The epitope was a compact patch on a bacterial rhodanese domain-containing protein, where two helical segments and their neighboring loops presented a mixture of aromatic, nonpolar, polar and acidic side chains. The binder was an antibody Fv whose VH and VL both reached this patch. Residues are numbered sequentially along each chain.

Target sequence: MIAKAKAAIKTVSAADVKAAIDNKEKAVILDVRDAGEYSAGHLPGAVNVSRGTLEFNIWSKVADQNAKIYVYCKTAGRSALATKTLNDLGYKNAVLMDAQFEDWIKANYPVER

Starting binder, VH and VL: VH: EVQLQESGPSLVKPSQTLSLTCSVTGDAKKVPLVSWIRKFPGNKLEYMGYILRSGTTRYHPSLKSRISITRDTSKNQHYLQLSSVTTEDTATYYCANGPFDYWGEGTLVTVSA VL: DIVLTQSPATLSVTPGDSVSLSCRASQSVSNELHWYQQKSHESPRLLIKYASQRVSGIPSRFSGSGSGTDFTLSINSVETEDFGMYFCQQLFSSPLTFGGGTKLEIK

Structure prediction before any mutation:
């Protein structure tokens, strides 16, 4: 399932997302981890919608279905499934950050609380 | 503007399969997810499950062995089947969109010998 | 499953009264709670989304508050059209669940 999802979606690296943040690209950073994980630290400007109820809650957080969305989770595999769900819901510019959250930390990239 | 409308038989015998249709009219592309909800006598509401335009489904665990949700994207119709019904399945059945801001009128299904 | 307990079960009021309806969750649902009104022979009508965001077209006498486990729907100066059932719904965890409802009726 994860391999199929990754083949069906667009992906970028953590460095690409870091550059997008630094360049103030008009995009949504979407954290699909649980709320506790998000509160403990997240990418700058990220909004949180748990992957378990993503299909019910995304509308309020990202009303524009044409928005560029960078999706991340604890693991890249879970982010791939979430990204596929968003594409199926009509968010066709949703792309996977193909990295674990831990990789962001190890790169010493900025973190918000 | 979006409208949802339930249709199907109002009376079903025990042990048979309850079959309902949800038709989506108006801007149907704004409804990539259709949910089924039922209200029992006594005002108890139960979320039954959903189908995405892609065909992906998720069902309430208590119904998983008896429920099937399907769709015909060319007709913008979504189908609920609930097998092996008992009188405890007597309820008003609704369909709704992902954000729950559009609901059908509901259809009462009575299960009686 | 997250249980939502609504209280009181029935609330009898005179038009013009201000009322508060309670919804308590068995565990935190953050702000992912909706409020619905349902009148006899009608489908549910979404009033408040995400605890406090009034839906477009809903009168300003309706407001929602709370987070975590304790939520309140307030109706300031009840009108005759407001009588009916009120339900809360959590969208925090699957399966999605509803409260048992509060019946708002004329005294």
């Amino acid at each position: 399932m994860i391999a199929k999802a990754k083949a069906a979606i667009k992906t970028v690296s953590a460095a690409d997302v870091k550059a997008a943040i630094d360049n103030k690209e008009k995009a949504v950073i979407l954290d699909v981890r649980d709320a506790g994980e998000y509160s403990a630290g997240h990418l700058p400007g990220a909004v949180n919608v748990s992957r378990g109820t993503l299909e019910f809650n995304i509308w309020s957080k990202v009303a524009d279905q044409n928005a560029k969305i960078y999706v991340y989770c604890k693991t890249a595999g879970r982010s791939a499934l979430a990204t596929k769900t968003l594409n199926d819901l009509g968010y066709k510019n949703a792309v996977l950050m193909d990295a674990q959250f831990e990789d962001w930390i190890k790169a010493n990239y900025p973190v918000e609380r | 503007e979006v409208q949802l409308q339930e249709s199907g038989p109002s009376l079903v015998k025990p042990s048979q399969t309850l079959s309902l249709t949800c038709s989506v009219t108006g801007d149907a592309k704004k409804v990539p997810l259709v949910s089924w909800i039922r209200k029992f006598p006594g005002n108890k509401l139960e979320y039954m499950g959903y189908i995405l335009r892609s065909g992906t489904t998720r069902y309430h665990p208590s119904l998983k062995s008896r429920i099937s949700i399907t769709r015909d994207t060319s007709k913008n119709q979504h189908y609920l089947q609930l097998s092996s019904v008992t009188t405890e399945d007597t309820a008003t059945y609704y369909c709704a969109n992902g954000p729950f801001d559009y609901w059908g009128e509901g259809t009462l299904v009575t299960v009686s010998a | 499953d997250i249980v939502l307990t609504q209280s009181p079960a029935t609330l009898s009021v005179t038009p013009g009264d201000s009322v508060s309806l309670s919804c308590r969750a068995s565990q935190s649902v953050s702000n992912e709670l909706h409020w619905y009104q349902q009148k006899s022979h009608e489908s549910p009508r979404l009033l408040i989304k995400y605890a406090s965001q009034r839906v477009s077209g809903i009168p300003s006498r309706f407001s929602g508050s709370g987070s975590g486990t304790d939520f309140t729907l307030s109706i300031n100066s009840v009108e005759t059209e407001d009588f009916g059932m009120y339900f809360c719904q959590q969208l925090f965890s699957s399966p999605l669940t509803f409260g048992g409802g509060t019946k708002l009726e004329i005294k």

On the target, Glu55, Phe56, Asn57, Trp59 and Ser60 lay in one helical stretch and Asp88 and Leu89 in another, with Thr53 and Gly90 in adjoining loops. VH covered Glu55, Trp59 and the Asp88 side, VL covered Asn57, Ser60 and Thr53, and the two chains met over Phe56. Every structure, and the direction of every change in binding, was a computational prediction that no measurement has confirmed.

## Trial 1: VH L33G and VL Y50R

In CDR-H1, L33G removed a leucine that lay against the target's Glu55, Phe56 and Leu89. In CDR-L2, Y50R replaced a tyrosine that hydrogen-bonded to Asn57 and packed on Asn57 and Ser60. The double variant was predicted to be a weaker binder than the starting design, which remained the current lead. Neither new residue could be placed reliably, so its contacts are unknown. Glycine has no side chain with which to replace leucine's nonpolar cover, which may be part of the reason.

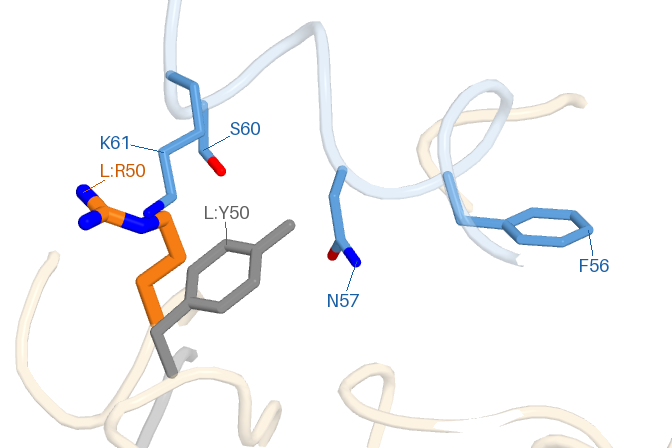
VL Y50R near target residues Phe56, Asn57, Ser60 and Lys61, with the old side chain in gray, the new one in orange and the target in blue. In every panel, a dashed line is a polar contact in that particular model; a bond that most other predictions lack is treated as absent in the text.

## Trial 2: VH L33N and VL L96M

L33N returned to the CDR-H1 leucine over Glu55, Phe56 and Leu89, this time substituting a polar side chain. L96M, in CDR-L3, exchanged one nonpolar residue for another where Leu96 packed on the target's Phe56. The best guess from the modelling was that the pair weakened binding greatly, and the lead was kept. No trustworthy position emerged for either side chain. Asparagine's polarity probably suited the nonpolar part of this site poorly, although the share due to L96M cannot be separated.

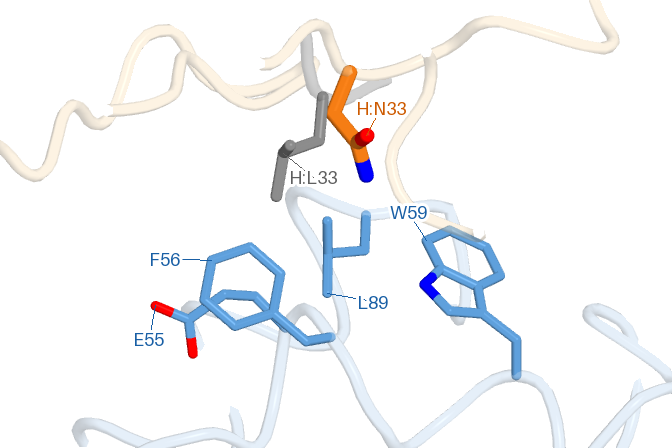
VH L33N, laid onto the earlier design's pose, near target residues Glu55, Phe56, Trp59 and Leu89.

## Trial 3: VH P99E and VL E32Y

P99E changed a CDR-H3 proline that packed on the target's Trp59. E32Y changed a CDR-L1 glutamate that hydrogen-bonded to Asn57. The pair was evaluated for its effect on binding, and the computed call was favorable, so both substitutions were carried forward. Glu99 still packed on Trp59, while Tyr32 exchanged the hydrogen bond for packing on Asn57. VL Tyr50 also gained a hydrogen bond to the backbone of Phe56. The broader aromatic surface of Tyr32 may have helped, but the trial did not isolate it from P99E.

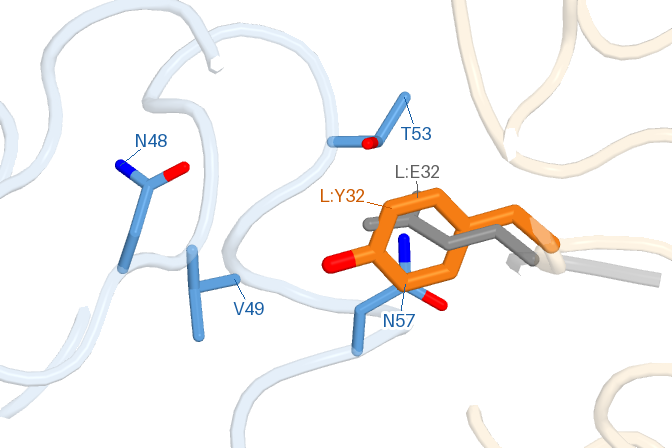
VL E32Y near target residues Asn48, Val49, Thr53 and Asn57.

## Trial 4: VH L52D and VH F100A

L52D altered a CDR-H2 leucine that only grazed the target's Asp88 and Leu89. F100A cut back a CDR-H3 phenylalanine that packed on Phe56. Compared with the current lead, the double variant was predicted to produce much looser binding, and it was set aside. The model gave no dependable placement for either new residue. One likely difficulty was that Asp52 brought a negative charge towards Asp88, which is also negative.

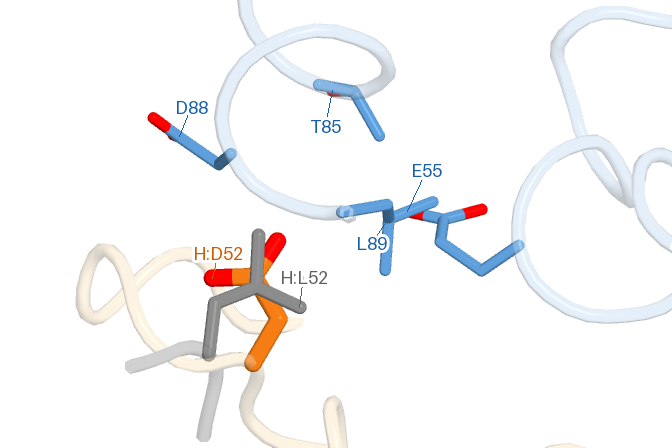
VH L52D near target residues Glu55, Thr85, Asp88 and Leu89.

## Trial 5: VH P32Y and VH S54Y

P32Y enlarged a CDR-H1 proline that packed on the target's Leu89. S54Y enlarged a CDR-H2 serine that both hydrogen-bonded to and packed on Asp88. Following these substitutions, the complex was predicted to be less stable, and the lead did not change. Tyr32 kept Leu89 and added Gly90, whereas Tyr54 packed on Asp88 without the hydrogen bond. Loss of that polar contact is the likelier cause, though the two changes were made together.

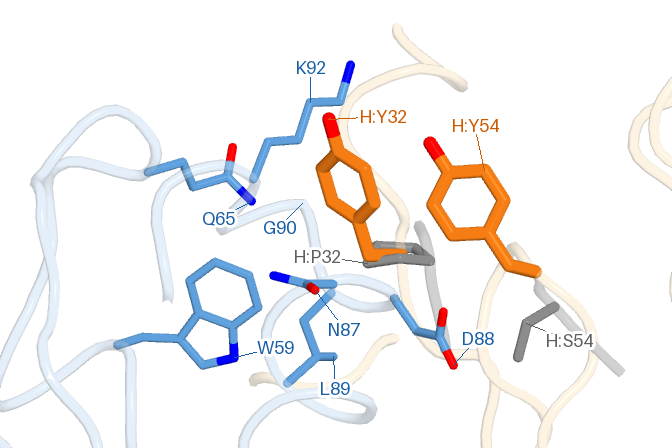
VH P32Y and S54Y near target residues Trp59, Gln65, Asn87, Asp88, Leu89, Gly90 and Lys92.

## Trial 6: VH L33R and VH F100Y

L33R placed a long, charged side chain at the CDR-H1 position that covered Glu55, Phe56 and Leu89. F100Y added a hydroxyl to the CDR-H3 ring packed on the target's Phe56. The resulting variant was predicted to be a much weaker binder than the current lead, which was retained. Neither residue settled into a credible position. Arginine's charge was probably a poor exchange for leucine's nonpolar surface beside Phe56 and Leu89; the effect of F100Y alone remained unknown.

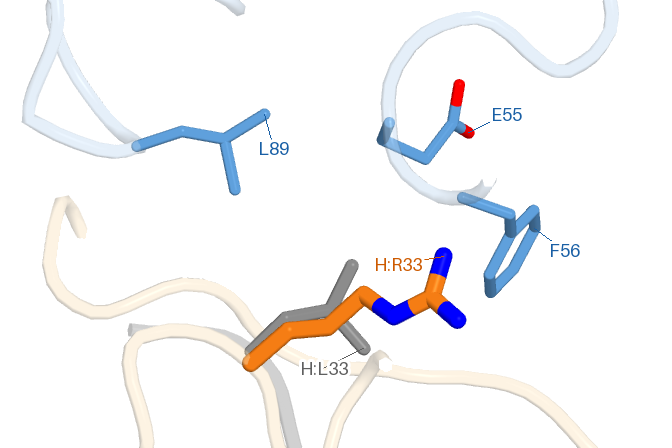
VH L33R, laid onto the earlier design's pose, near target residues Glu55, Phe56 and Leu89.

## Trial 7: VH R58N and VL Y50W

R58N replaced a CDR-H2 arginine that formed a salt bridge with the target's Glu55 and hydrogen-bonded to the backbone of Gly52. Y50W replaced the CDR-L2 tyrosine, which by then hydrogen-bonded to Asn57 and to the backbone of Phe56 and packed on Ser60. The modelling suggested that the pair weakened binding by a large margin, so neither was adopted. Both new side chains were left without a reliable placement. Asparagine is uncharged and could not have preserved the salt bridge, a plausible source of at least some of the loss.

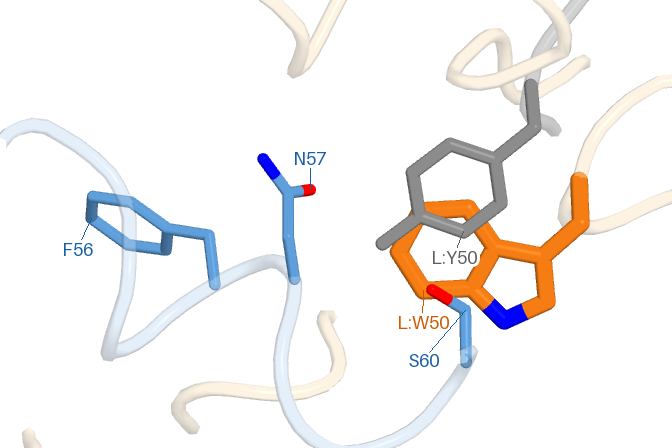
VL Y50W near target residues Phe56, Asn57 and Ser60.

## Trial 8: VH E99V and VL S94I

E99V made the CDR-H3 residue against Trp59 nonpolar. S94I did the same in CDR-L3, where Ser94 hydrogen-bonded to the backbone of Gly52. Evaluated together for their effect on binding, they received a favorable predicted call, and both entered the current lead. Val99 kept its packing on Trp59, and Ile94 packed on Thr53 instead of bonding to Gly52. VL Phe92 gained a backbone hydrogen bond to Thr53, while VH Leu33 lost Phe56 and VL Tyr50 packed on Asn57 rather than hydrogen-bonding to it. Isoleucine's larger nonpolar surface against Thr53 may have contributed.

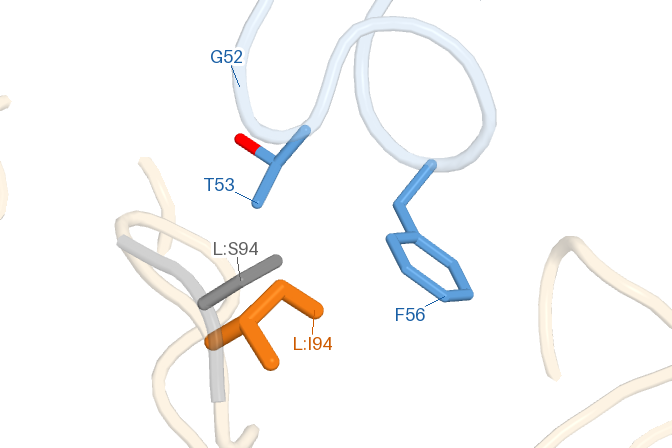
VL S94I near target residues Gly52, Thr53 and Phe56.

## Trial 9: VH P32R and VH S35D

P32R introduced a positive charge at the CDR-H1 proline that packed on Leu89. S35D introduced a negative charge at a CDR-H1 serine that made only marginal contact with the target's Phe56. Against the current lead, the pair was predicted to produce far looser binding, and the lead stood. Arg32 moved its contact to Gln65, with both a hydrogen bond and packing, while Asp35 still made only slight contact with Phe56. Contacts from VH Leu33 to Leu89 and from VL Phe92 and Ile94 to Thr53 disappeared, although VL Tyr50 regained its hydrogen bond to Asn57. The new contact with Gln65 probably did not repay the nonpolar contact lost at Leu89.

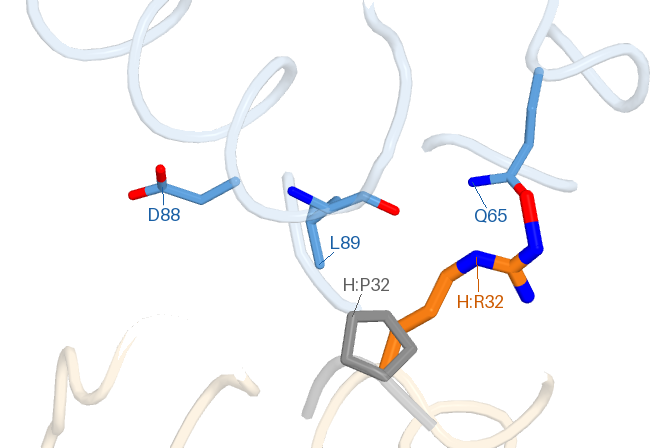
VH P32R near target residues Gln65, Asp88 and Leu89.

## Trial 10: VH L52F and VL Y50W

L52F put an aromatic ring at the CDR-H2 position that skimmed Asp88 and Leu89. Y50W was tried again in CDR-L2, where Tyr50 hydrogen-bonded to the backbone of Phe56 and packed on Asn57 and Ser60. Following these substitutions, the complex with the target was predicted to be far less stable, and neither was kept. Phe52 nevertheless packed on Glu55, Thr85, Asp88 and Leu89, and Trp50 hydrogen-bonded to Asn57 and packed on Trp59 and Ser60. These contacts, more numerous at position 52, do not explain the result.

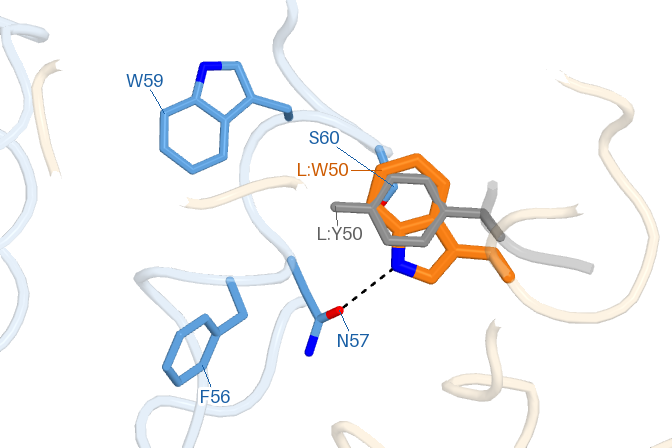
VL Y50W near target residues Phe56, Asn57, Trp59 and Ser60.

## Trial 11: VH P32Y and VH V99Q

P32Y was tested again at the CDR-H1 proline on Leu89, now without a change at Ser54. V99Q made the CDR-H3 residue on Trp59 polar. The variant was predicted to be a stronger binder than the current lead, and both substitutions were carried forward. Tyr32 packed on Leu89 and Gly90, Gln99 stayed on Trp59, and VH Leu33 lost its contact with Leu89. The larger aromatic side chain at position 32 may have helped by extending contact to Gly90, but V99Q could also have contributed.

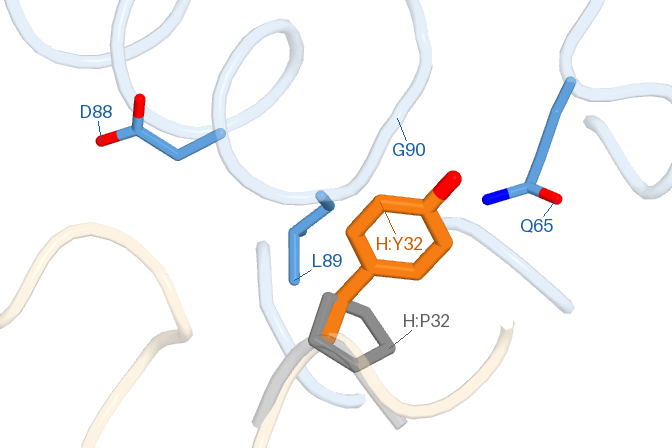
VH P32Y near target residues Gln65, Asp88, Leu89 and Gly90.

## Trial 12: VH L33R and VH S54R

L33R was repeated in CDR-H1, where Leu33 now packed only on Glu55. S54R replaced the CDR-H2 serine that hydrogen-bonded to and packed on Asp88. The modelling pointed to a large weakening of binding, and the current lead was retained. Neither arginine could be positioned with confidence. Opposite charges at Glu55 and Asp88 were evidently not enough to give a favorable prediction; the bulk of two long side chains may have been the obstacle.

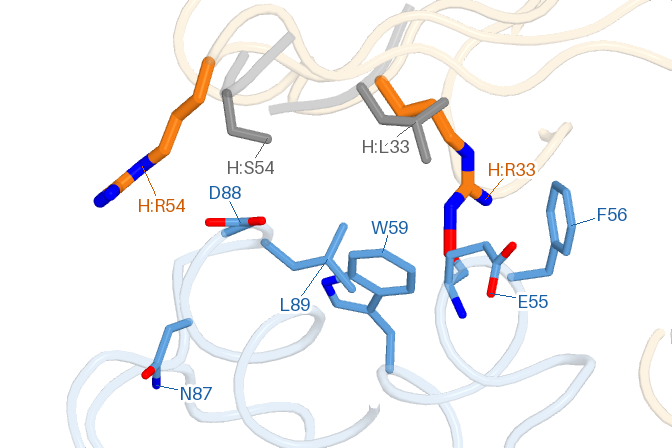
VH L33R and S54R near target residues Glu55, Phe56, Trp59, Asn87, Asp88 and Leu89.

## Trial 13: VH Y50H and VL Y50F

VH Y50H changed a CDR-H2 tyrosine that hydrogen-bonded to Glu55 and packed on Glu55 and Phe56. VL Y50F removed the hydroxyl from the CDR-L2 tyrosine that hydrogen-bonded to the backbone of Phe56 and packed on Asn57 and Ser60. Their combined effect on binding was evaluated, and the predicted call was neutral; the lead was left as it was. His50 reproduced all the listed contacts of its predecessor. Phe50 lost the hydrogen bond but packed on Asn57, Trp59 and Ser60, while VH Tyr47 lost Phe56. Retained aromatic packing may have offset the missing hydroxyl, although opposing effects from the two substitutions could also have canceled.

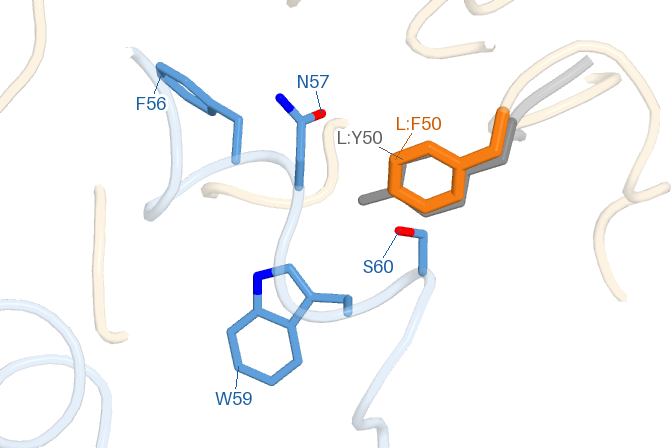
VL Y50F near target residues Phe56, Asn57, Trp59 and Ser60.

## Trial 14: VL V55M and VL L91T

V55M altered a CDR-L2 residue with no lasting contact with the target. L91T altered a CDR-L3 leucine that packed on Phe56 and made backbone hydrogen bonds to Thr53 and Asn57. Compared with the current lead, the pair was predicted to produce looser binding, and it was not adopted. Met55 also made no lasting contact. Thr91 kept Phe56 and the backbone bond to Asn57 and added a side-chain bond to Asn57, but the backbone bonds from residues 91 and 92 to Thr53 were lost. Threonine's smaller nonpolar surface may have covered Phe56 less well.

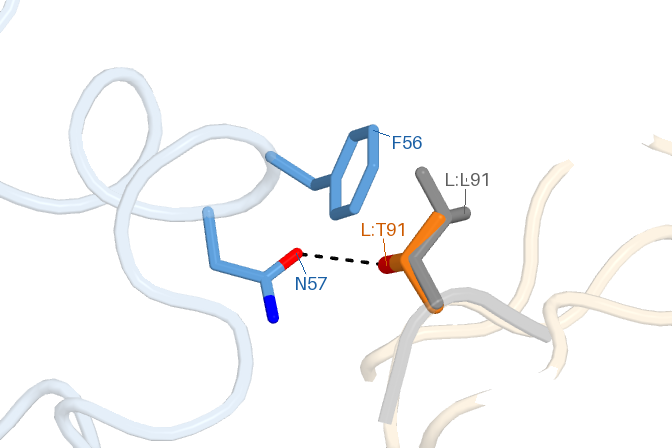
VL L91T near target residues Phe56 and Asn57.

## Trial 15: VH Y32H and VL L91T

Y32H substituted a smaller ring for the CDR-H1 tyrosine on Leu89 and Gly90. L91T was repeated at the CDR-L3 leucine that packed on Phe56 and bonded through its backbone to Thr53 and Asn57. Following the two substitutions, the complex was predicted to be less stable, and the lead persisted. His32 still packed on Leu89 and Gly90, and VH Leu33 regained Leu89. Thr91 again added a side-chain bond to Asn57 and lost the backbone bond to Thr53. With L91T common to two unfavorable pairs, its reduced nonpolar surface is a reasonable suspect, but not an isolated cause.

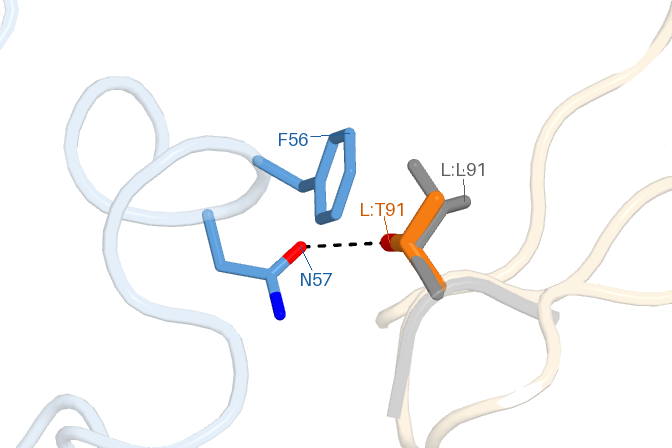
VL L91T, from the pair with VH Y32H, near target residues Phe56 and Asn57.

## Trial 16: VH R58T and VL Y32W

R58T replaced the CDR-H2 arginine that formed a salt bridge with Glu55 and hydrogen-bonded to the backbone of Gly52. Y32W enlarged the CDR-L1 aromatic residue packed on Asn57. The variant was predicted to be a much weaker binder than the current lead, which was kept. Thr58 made no stable contact with the target, whereas Trp32 still packed on Asn57. The loss of Arg58's charge, and with it the salt bridge, is the likeliest explanation, though a penalty from tryptophan cannot be excluded.

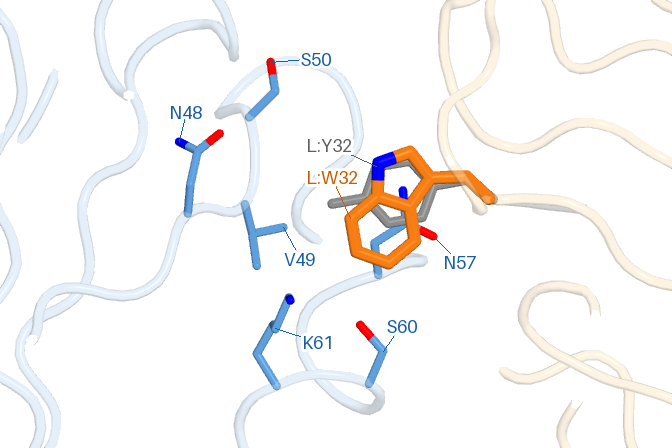
VL Y32W near target residues Asn48, Val49, Ser50, Asn57, Ser60 and Lys61.

## Trial 17: VH Y50F and VL L91N

VH Y50F removed the hydroxyl from the CDR-H2 tyrosine that hydrogen-bonded to Glu55 and packed on Glu55 and Phe56. L91N replaced the CDR-L3 leucine on Phe56, which also made backbone hydrogen bonds to Thr53 and Asn57. The best guess was that together they weakened binding greatly, so the lead was unchanged. Phe50 kept its packing but lost the bond to Glu55. Asn91 bonded to Asn57 through both backbone and side chain, yet lost Phe56 and Thr53. VL Tyr50 exchanged its bond to the Phe56 backbone for one to Asn57, and VL Phe92 lost its backbone bond to Thr53. Replacing nonpolar leucine with polar asparagine probably cost useful cover over Phe56, alongside the loss at Glu55.

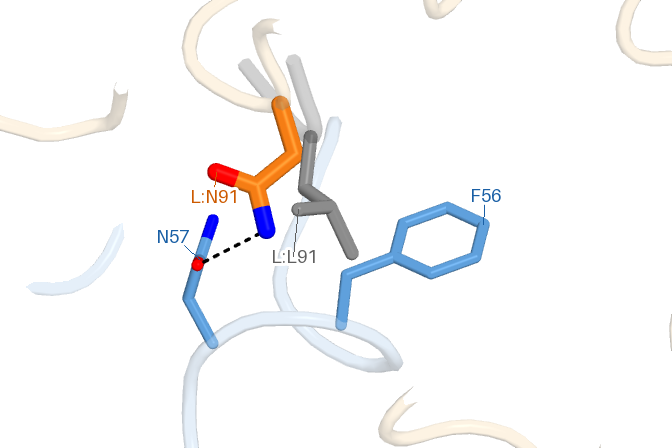
VL L91N near target residues Phe56 and Asn57.

## The best design and what the target wants

The best design was the lead established in trial 11. It differed from the starting binder by P32Y and P99Q in VH and by E32Y and S94I in VL, and it was predicted to bind far better.

Final binder, VH and VL: VH: EVQLQESGPSLVKPSQTLSLTCSVTGDAKKVYLVSWIRKFPGNKLEYMGYILRSGTTRYHPSLKSRISITRDTSKNQHYLQLSSVTTEDTATYYCANGQFDYWGEGTLVTVSA VL: DIVLTQSPATLSVTPGDSVSLSCRASQSVSNYLHWYQQKSHESPRLLIKYASQRVSGIPSRFSGSGSGTDFTLSINSVETEDFGMYFCQQLFSIPLTFGGGTKLEIK

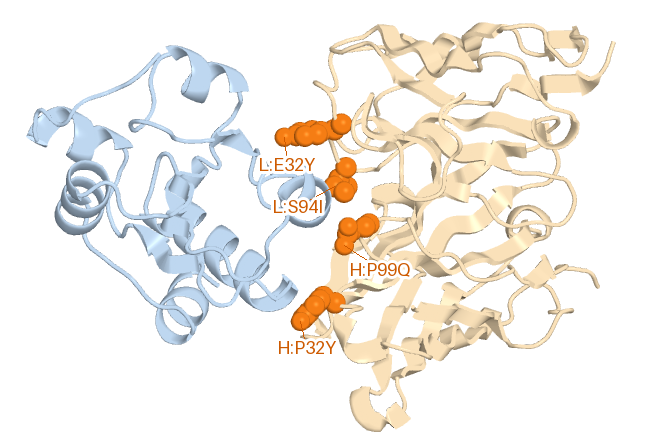
The whole final complex, with the target in pale blue, the binder in pale orange and the side chains that differ from the start as orange spheres.

For the acidic edge of this target, the predictions favored VH Arg58, which paired with Glu55; both uncharged replacements fell in strongly unfavorable pairs. They also favored a side chain at VH position 50 that could hydrogen-bond to Glu55. Tyrosine did so, and histidine appeared tolerable, whereas phenylalanine lost the bond in a poor pair. Ser54 was best left small and polar beside Asp88, since tyrosine and arginine both accompanied weaker predictions.

Around Phe56, the predictions favored nonpolar or aromatic cover. VH Leu33 tolerated neither glycine, asparagine nor arginine in the pairs tested, and VL Leu91 fared poorly as threonine or asparagine. VH Phe100 was best retained, as even tyrosine appeared in an unfavorable pair. VH Leu52 was also best kept: both aspartate and phenylalanine accompanied large predicted losses, and added contacts did not rescue the latter.

At VH position 32, tyrosine suited Leu89 and Gly90 in the best design, but its unfavorable pairing with S54Y showed that its value depended on the accompanying changes. Arginine there was a poor prospect. On the VL side, Tyr32 against Asn57 and Ile94 against Thr53 belonged to improved designs, while Tyr50 was better kept or changed to phenylalanine than to arginine or tryptophan. VH position 99 accepted glutamate, valine and glutamine in turn, always touching Trp59, so no single chemistry could be prescribed.

Most of these lessons rest on paired substitutions. They are best read as predicted preferences: preserve the charge pairing at Glu55, the small polar contact at Asp88 and the nonpolar cover over Phe56, and avoid adding charge or bulk on the strength of new contacts alone.